# Reading the interface of a minibinder for a YcgL domain

The starting design is an 86-residue minibinder that rests its third and fourth helices on the target, the YcgL domain-containing protein Sbal195_1903 from Shewanella baltica.

Target sequence: MLCAVYKSSRKADTYLFVKKRDCFDDVPAPLMEMFGVPKLVMVFPIAKRDALGMADIQKVRAAMEENGFYLQIPPPQVNLLAEHKLSLGIKD

Starting design: SRARRAISKLIEKLKEHPEFAGGVLEELAENKDRILEKLKNYSPEKRDAFLLNLEIFEKELVTMTRLERTMFRQLISDFIEDILNQ

A model of the two together, with the target as the first chain:
């Protein structure tokens, strides 16, 4: 299965993985509004190698199977976590 | 052809920016003819994905982040291995 990865125009270091290029039907509209205009970054086979530096491929695979998309946010810094209560999901 | 053009353009772009090349420049340059030959029988869907990734990496090489460059280099190397070992 090929996976398309998009970069957020609004949220730094935030990436959205979908099953098909240019198809966001499975992604909730509020998430797409927060995410902004998506910029295509790459297309890769999800079934191969788990060596993506920005995402745990097993988490990506599970989310794609369950929800049809995966949202990658940058990991919080310890000293930034308390002051930047950013959601690690669709909503805070 | 699109394949030859995409590979050649990326090779030239990486030569202009050796700080971003990693091992991908060598992989492409040393295996260019083998990759082109093997692409003829590669899955059309995977071939399109490979070429698209080459085109994006070439176009955005200077403006993308260090993390994105690292991801692209890993991804392109994985595609090359898959193509050559099919």
């Amino acid at each position: 299965m090929l996976c398309a990865v998009y970069k957020s125009s609004r949220k730094a270091d935030t990436y959205l993985f979908v099953k098909k290029r240019d198809c966001f039907d499975d992604v909730p509209a509020p998430l797409m509004e927060m995410f902004g205009v998506p910029k295509l970054v790459m297309v890769f086979p999800i079934a191969k190698r788990d060596a993506l530096g920005m995402a745990d491929i097993q988490k990506v695979r599970a989310a794609m199977e369950e929800n049809g998309f995966y949202l990658q946010i940058p990991p919080p810094q310890v000293n930034l976590l308390a002051e930047h209560k950013l959601s690690l999901g669709i909503k805070d | 052809s699109r394949a030859r053009r995409a590979i050649s353009k990326l090779i030239e772009k990486l030569k202009e920016h050796p700080e971003f090349a990693g091992g991908v420049l060598e992989e492409l340059a040393e295996n260019k003819d083998r990759i082109l030959e093997k692409l003829k029988n590669y899955s059309p869907e995977k071939r399109d994905a490979f070429l698209l990734n080459l085109e994006i990496f070439e176009k955005e090489l200077v403006t993308m982040t260090r993390l994105e460059r690292t991801m692209f280099r890993q991804l392109i190397s994985d595609f090359i291995e898959d193509i050559l070992n099919q």

Both helices lie against the target strand running from Lys39 to Pro45. Helix 3 also reaches target Leu2 and Arg21, while helix 4 meets Lys7, Tyr15 and the loop around Leu52. All structures and binding effects here are computed, not measured.

Each trial makes replacements in the template, the best binder so far.

## Along the target strand

Does Glu68Ile + Phe72Tyr disrupt the binder's association with the target?

Prediction: Yes, association is disrupted. In the template, Glu68 forms a salt bridge with target Lys7 and a hydrogen bond with Tyr15, while Phe72 covers target Val41 and Met42. Isoleucine can make neither polar link, a plausible cost, but the variant cannot be placed reliably.

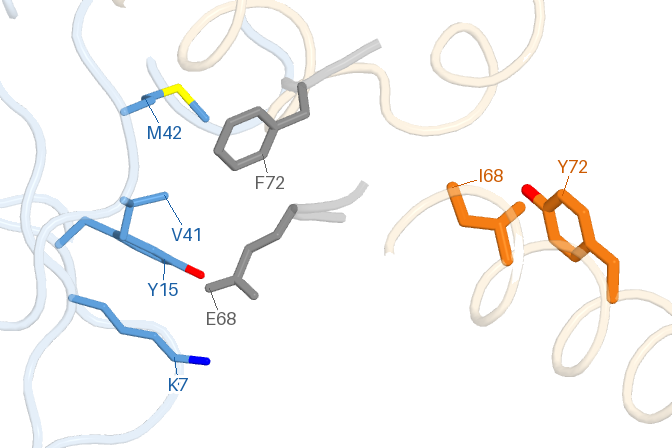
Glu68Ile + Phe72Tyr overlaid on the template pose, with old side chains gray, new ones orange, and target Lys7, Tyr15, Val41 and Met42 blue. In every panel, a dashed line is a polar contact in that particular model; the description keeps to bonds found in a majority of the models.

Briefly: Leu75Val and binding?

Prediction: Improves it greatly, and this becomes the template. Valine keeps leucine's contacts with target Met42 and Phe44 and adds Leu52. The shorter side chain may let helix 4 settle more snugly into this hydrophobic patch.

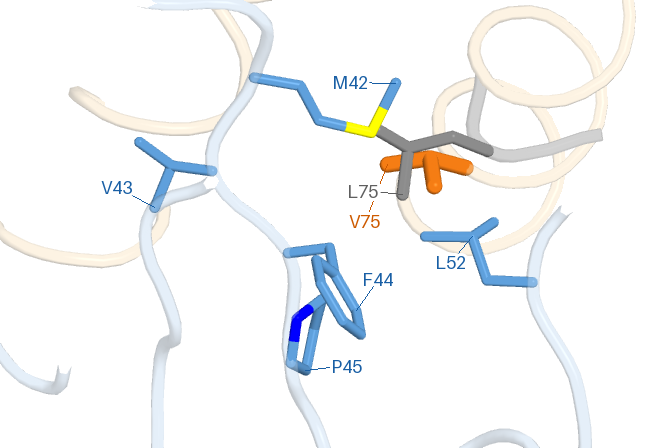
Leu75Val beside target Met42, Phe44 and Leu52.

Would Asn53Trp + Gln74Glu + Asp82Ser hurt the binder's grip on the target?

Prediction: Yes, it would weaken binding severely. The template's Asn53 hydrogen-bonds to the backbone of target Val43, Gln74 touches target Arg49, and Asp82 pairs with target Lys48. No dependable pose emerges, so blaming lost polar links is only an inference.

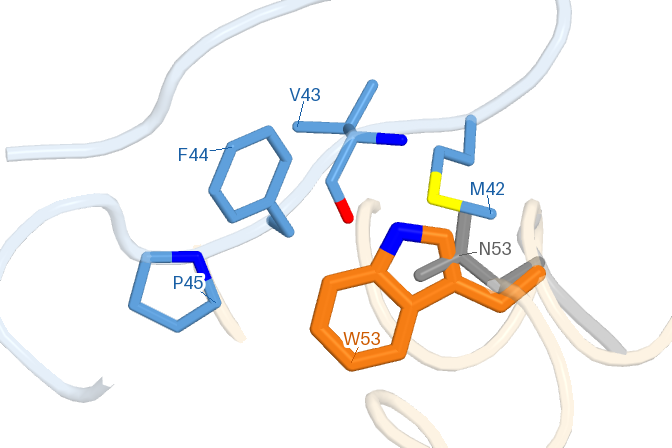
Asn53Trp overlaid on the template pose, near target Met42 through Pro45.

Does Leu67Glu + Met71Val weaken or strengthen the association?

Prediction: Weakens it greatly. Glu67 gives up leucine's contacts with target Gly53 and Met54. Val71 retains target Met42 but no longer reaches Leu52 or Gly53. Together they appear to strip nonpolar cover from this loop.

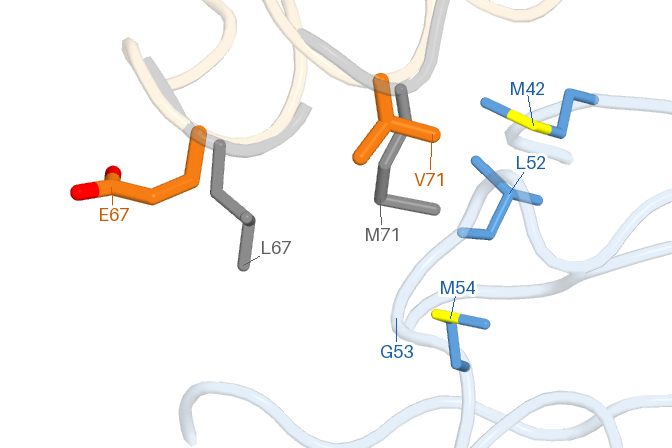
Leu67Glu + Met71Val beside target Met42, Leu52, Gly53 and Met54.

## Helix 3 and the surface around target Leu2

Does Asp48Tyr + Ala49Trp + Gln74Trp disrupt association with the target?

Prediction: Yes, association is badly disrupted. In the template, Asp48 forms a salt bridge with target Arg21, while Ala49 and Gln74 touch target Val43 and Arg49 respectively. Added bulk could cause crowding, but the variant's placement is uncertain and no replacement can be singled out.

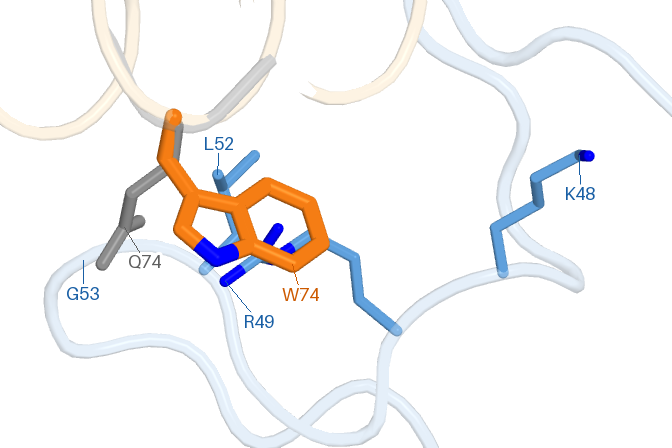
Gln74Trp overlaid on the template pose, near target Lys48, Arg49, Leu52 and Gly53.

Briefly: Ala49Lys + Ile56Gly and binding?

Prediction: Impairs it sharply. Lys49 keeps target Val43 and adds Leu2, but Gly56 has no side chain to continue isoleucine's contact with target Leu40. The salt bridge to target Arg21 and Val75's contact with target Leu52 also disappear, suggesting a wider disturbance.

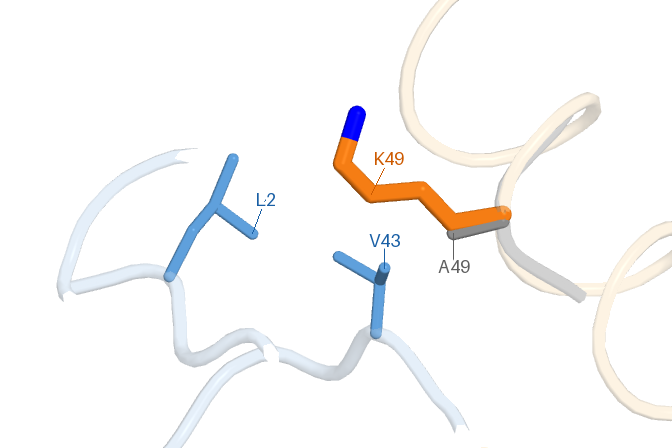
Ala49Lys near target Leu2 and Val43, with the old binder overlaid on the new pose.

Would Lys46Met + Asp48Glu hurt the binder's grip?

Prediction: No, it would improve it, and both replacements enter the template. Lys46 only grazes target Leu2, whereas methionine lies against Leu2 and Pro45. Glu48 loses the salt bridge to target Arg21, so the added nonpolar contact may outweigh that charge pair.

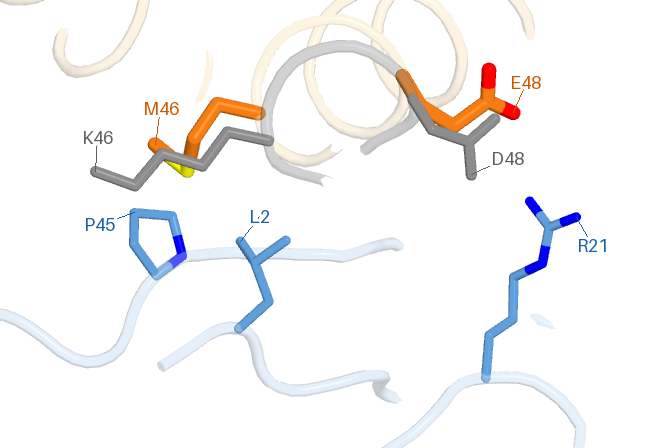
Lys46Met + Asp48Glu beside target Leu2, Arg21 and Pro45.

Does Glu45Asp + Ala49Trp + Thr65Trp disrupt the association?

Prediction: Yes, severely. The template's Glu45 and Ala49 both meet target Leu2, and its loop residue Thr65 skims target Lys7 and Tyr15. The variant has no trustworthy pose. Tryptophan at 49 again accompanies a large loss, though again with other replacements.

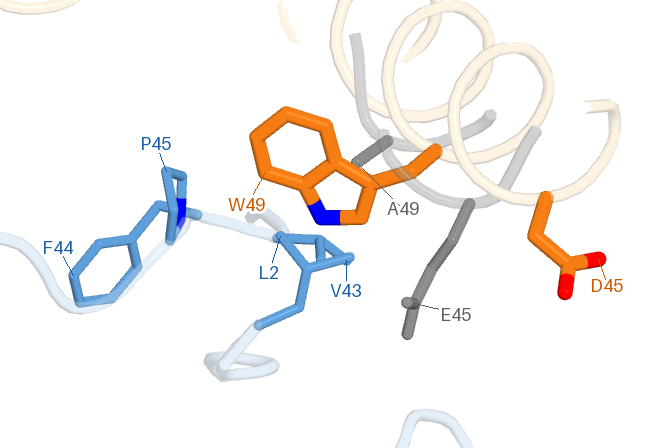
Glu45Asp + Ala49Trp overlaid on the template pose, near target Leu2, Val43 and Pro45.

Does Ala49Arg weaken or strengthen the association?

Prediction: Weakens it greatly. Like alanine, arginine touches target Leu2 and Val43, but binder Glu45 and Met46 lose their hold on Leu2, and Met46 also leaves target Pro45. A large residue here probably pushes its neighbours away, which fits the lysine and tryptophan variants too.

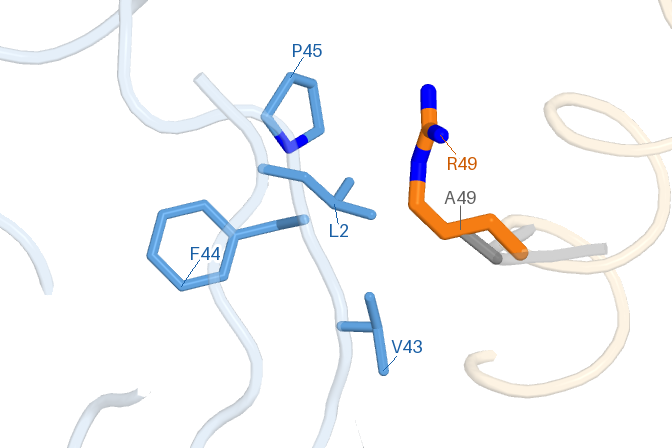
Ala49Arg beside target Leu2, Val43 and Pro45.

Briefly: Glu45Leu + Ile56Tyr and binding?

Prediction: Impairs it heavily. Leu45 retains only a glancing contact with target Leu2, and Tyr56 meets target Lys39 and Val41 in place of Leu40. The ring may fit poorly where isoleucine sits, though its effect is not isolated.

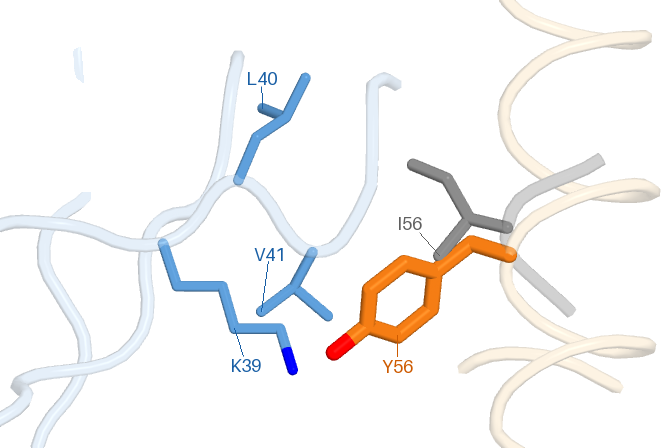
Ile56Tyr beside target Lys39, Leu40 and Val41.

## Helix 4 and the periphery

Would Phe20Lys + Arg34Glu hurt the binder's grip?

Prediction: No, binding should hold steady, and the template stays. Loop position 20 loses only a faint touch on target Asp92, and position 34, in helix 2, makes no lasting target contact with either charge.

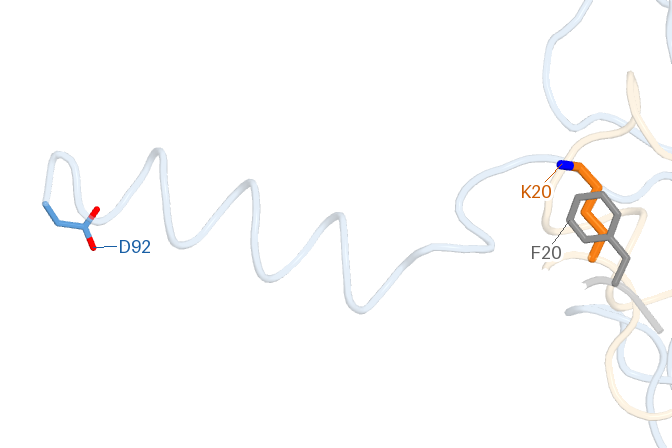
Phe20Lys with target Asp92.

Does Glu68Gln + Val75Ile weaken or strengthen the association?

Prediction: Weakens it greatly. Neutral Gln68 keeps the hydrogen bond to target Tyr15 but loses the Lys7 salt bridge. Ile75, like the original leucine, touches target Met42 and Phe44 without Leu52. Lost charge, extra bulk or both could be responsible.

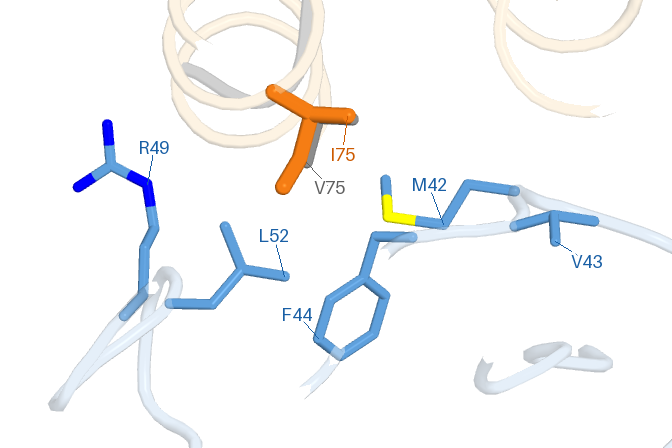
Val75Ile beside target Met42, Phe44 and Leu52.

Does Met71Tyr disrupt the binder's association with the target?

Prediction: Yes, association is disrupted. Tyrosine gains hydrogen bonds to the backbone of target Gly53 and Met54 but abandons methionine's contacts with Met42 and Leu52. Flexible hydrophobic packing seems worth more here than the new polar links.

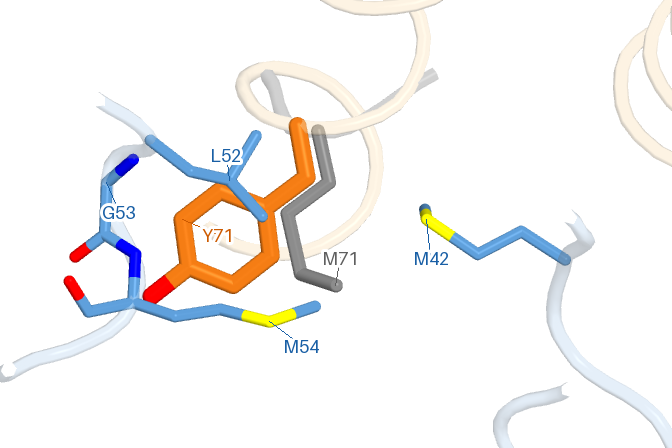
Met71Tyr beside target Met42, Leu52, Gly53 and Met54.

Briefly: Ala21Ser + Thr70Ile and binding?

Prediction: No appreciable effect, and neither is kept. Position 21, in a loop, and position 70, in helix 4, lack persistent target contacts both before and after.

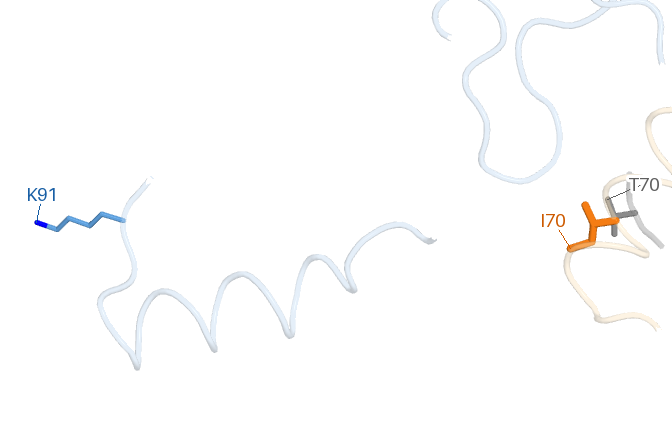
Thr70Ile with target Lys91.

Would Leu67Tyr + Phe72Met + Gln74Trp hurt the binder's grip?

Prediction: No, it would improve it, and all three join the template. Tyr67 keeps target Met54, leaves Gly53, adds Tyr15 and hydrogen-bonds to target Gln72. Binder Met72 holds target Met42 but releases Val41, which binder Glu68 now touches. Trp74 trades target Arg49 for Ala51 and Gly53. Broader aromatic coverage may help, but the credit belongs to the set.

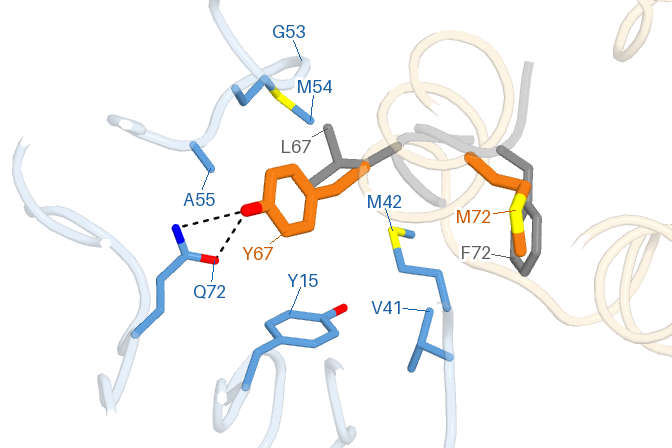
Leu67Tyr + Phe72Met beside target Tyr15, Val41, Met42, Met54 and Gln72.

## Across both contact helices

Does Glu45Asn weaken or strengthen the association?

Prediction: Does neither, so Glu45 stays. Asparagine merely brushes target Leu2, where glutamate rests against it, suggesting that this contact contributes little.

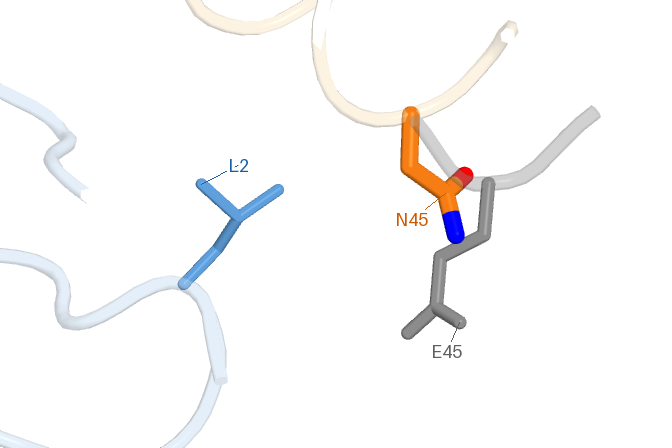
Glu45Asn beside target Leu2.

Does Tyr67Leu + Glu68Asp disrupt the association?

Prediction: Yes, severely. Leu67 touches target Ile90 instead of Tyr15, Met54 and Gln72. Asp68 preserves the salt bridge to target Lys7 and hydrogen bond to Tyr15, but loses glutamate's close packing against both. Binder Trp74 also leaves the target loop. Polar links alone seem insufficient to hold this region in place.

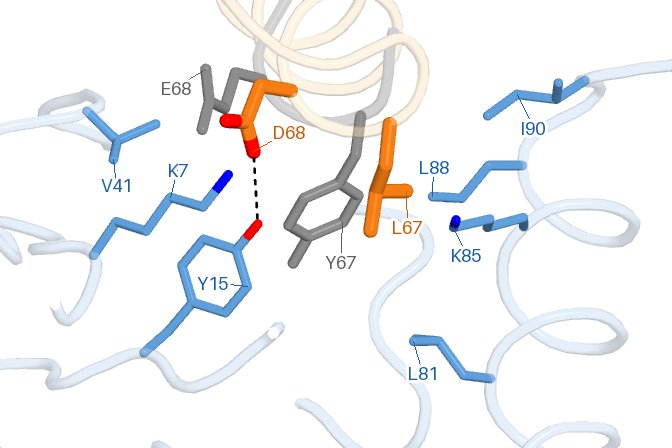
Tyr67Leu + Glu68Asp with target Lys7, Tyr15, Val41 and Ile90.

Briefly: Glu45Met + Met72Ile and binding?

Prediction: Essentially no effect, and the template stands. Position 45 still meets target Leu2 and position 72 still meets target Met42, so both sites appear to accept some variation in shape.

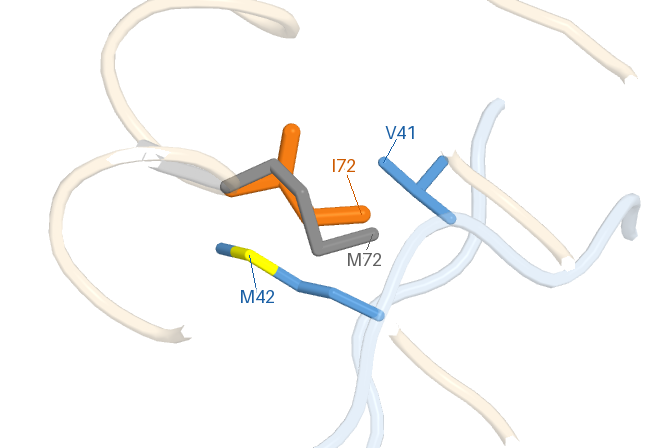
Met72Ile beside target Val41 and Met42.

Would Glu60Met + Asp78Leu hurt the binder's grip?

Prediction: Yes, it would weaken binding. Met60 forfeits the salt bridge to target Lys39, while Leu78 only skims target Arg49, replacing an aspartate with no stable contact. New salt bridges from binder Glu81 and Asp82 to target Arg49 and Lys48 apparently do not compensate.

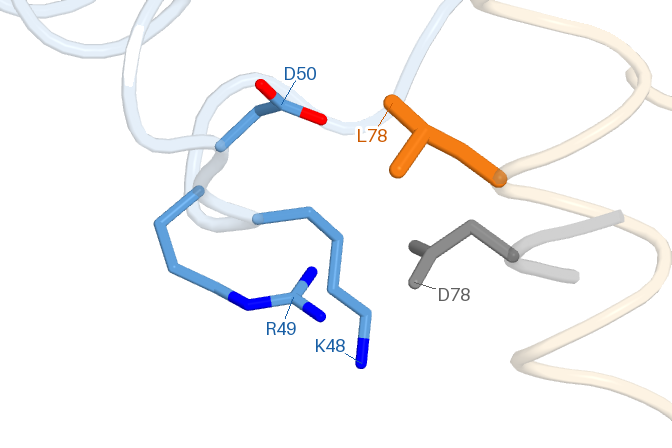
Asp78Leu near target Lys48, Arg49 and Asp50.

## The whole interface

The best design carries Lys46Met + Asp48Glu + Leu67Tyr + Phe72Met + Gln74Trp + Leu75Val and is predicted to bind far better than the start.

Final design: SRARRAISKLIEKLKEHPEFAGGVLEELAENKDRILEKLKNYSPEMREAFLLNLEIFEKELVTMTRYERTMMRWVISDFIEDILNQ

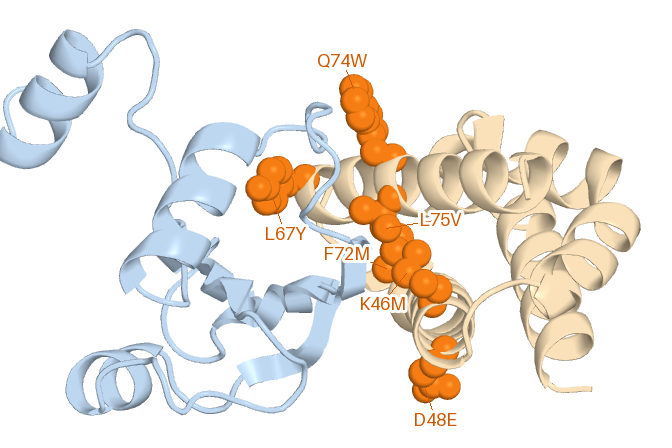
The final complex, with the target pale blue, the binder pale orange and side chains that differ from the start as orange spheres.

On binder helix 4, the predictions favor compact valine at 75 against target Phe44 and flexible methionine at 71 against target Met42, each supported by a single replacement. Combined replacements point to glutamate at 68 for target Lys7 and Tyr15, aromatic residues at 67 and 74 along the Ala51 to Met54 loop, and a hydrophobic side chain at 72.

On helix 3, they most clearly favor a small alanine at 49. With less direct support, they favor methionine at 46 for target Leu2 and Pro45, asparagine at 53 for the Val43 backbone, isoleucine at 56 for Leu40, and glutamate at 60 for Lys39. Binder position 45 is more tolerant.

The changes to avoid, on these predictions, are bulk at 49 or 75, loss of the negative charge at 60 or 68, and trading hydrophobic contact at 71 for hydrogen bonds.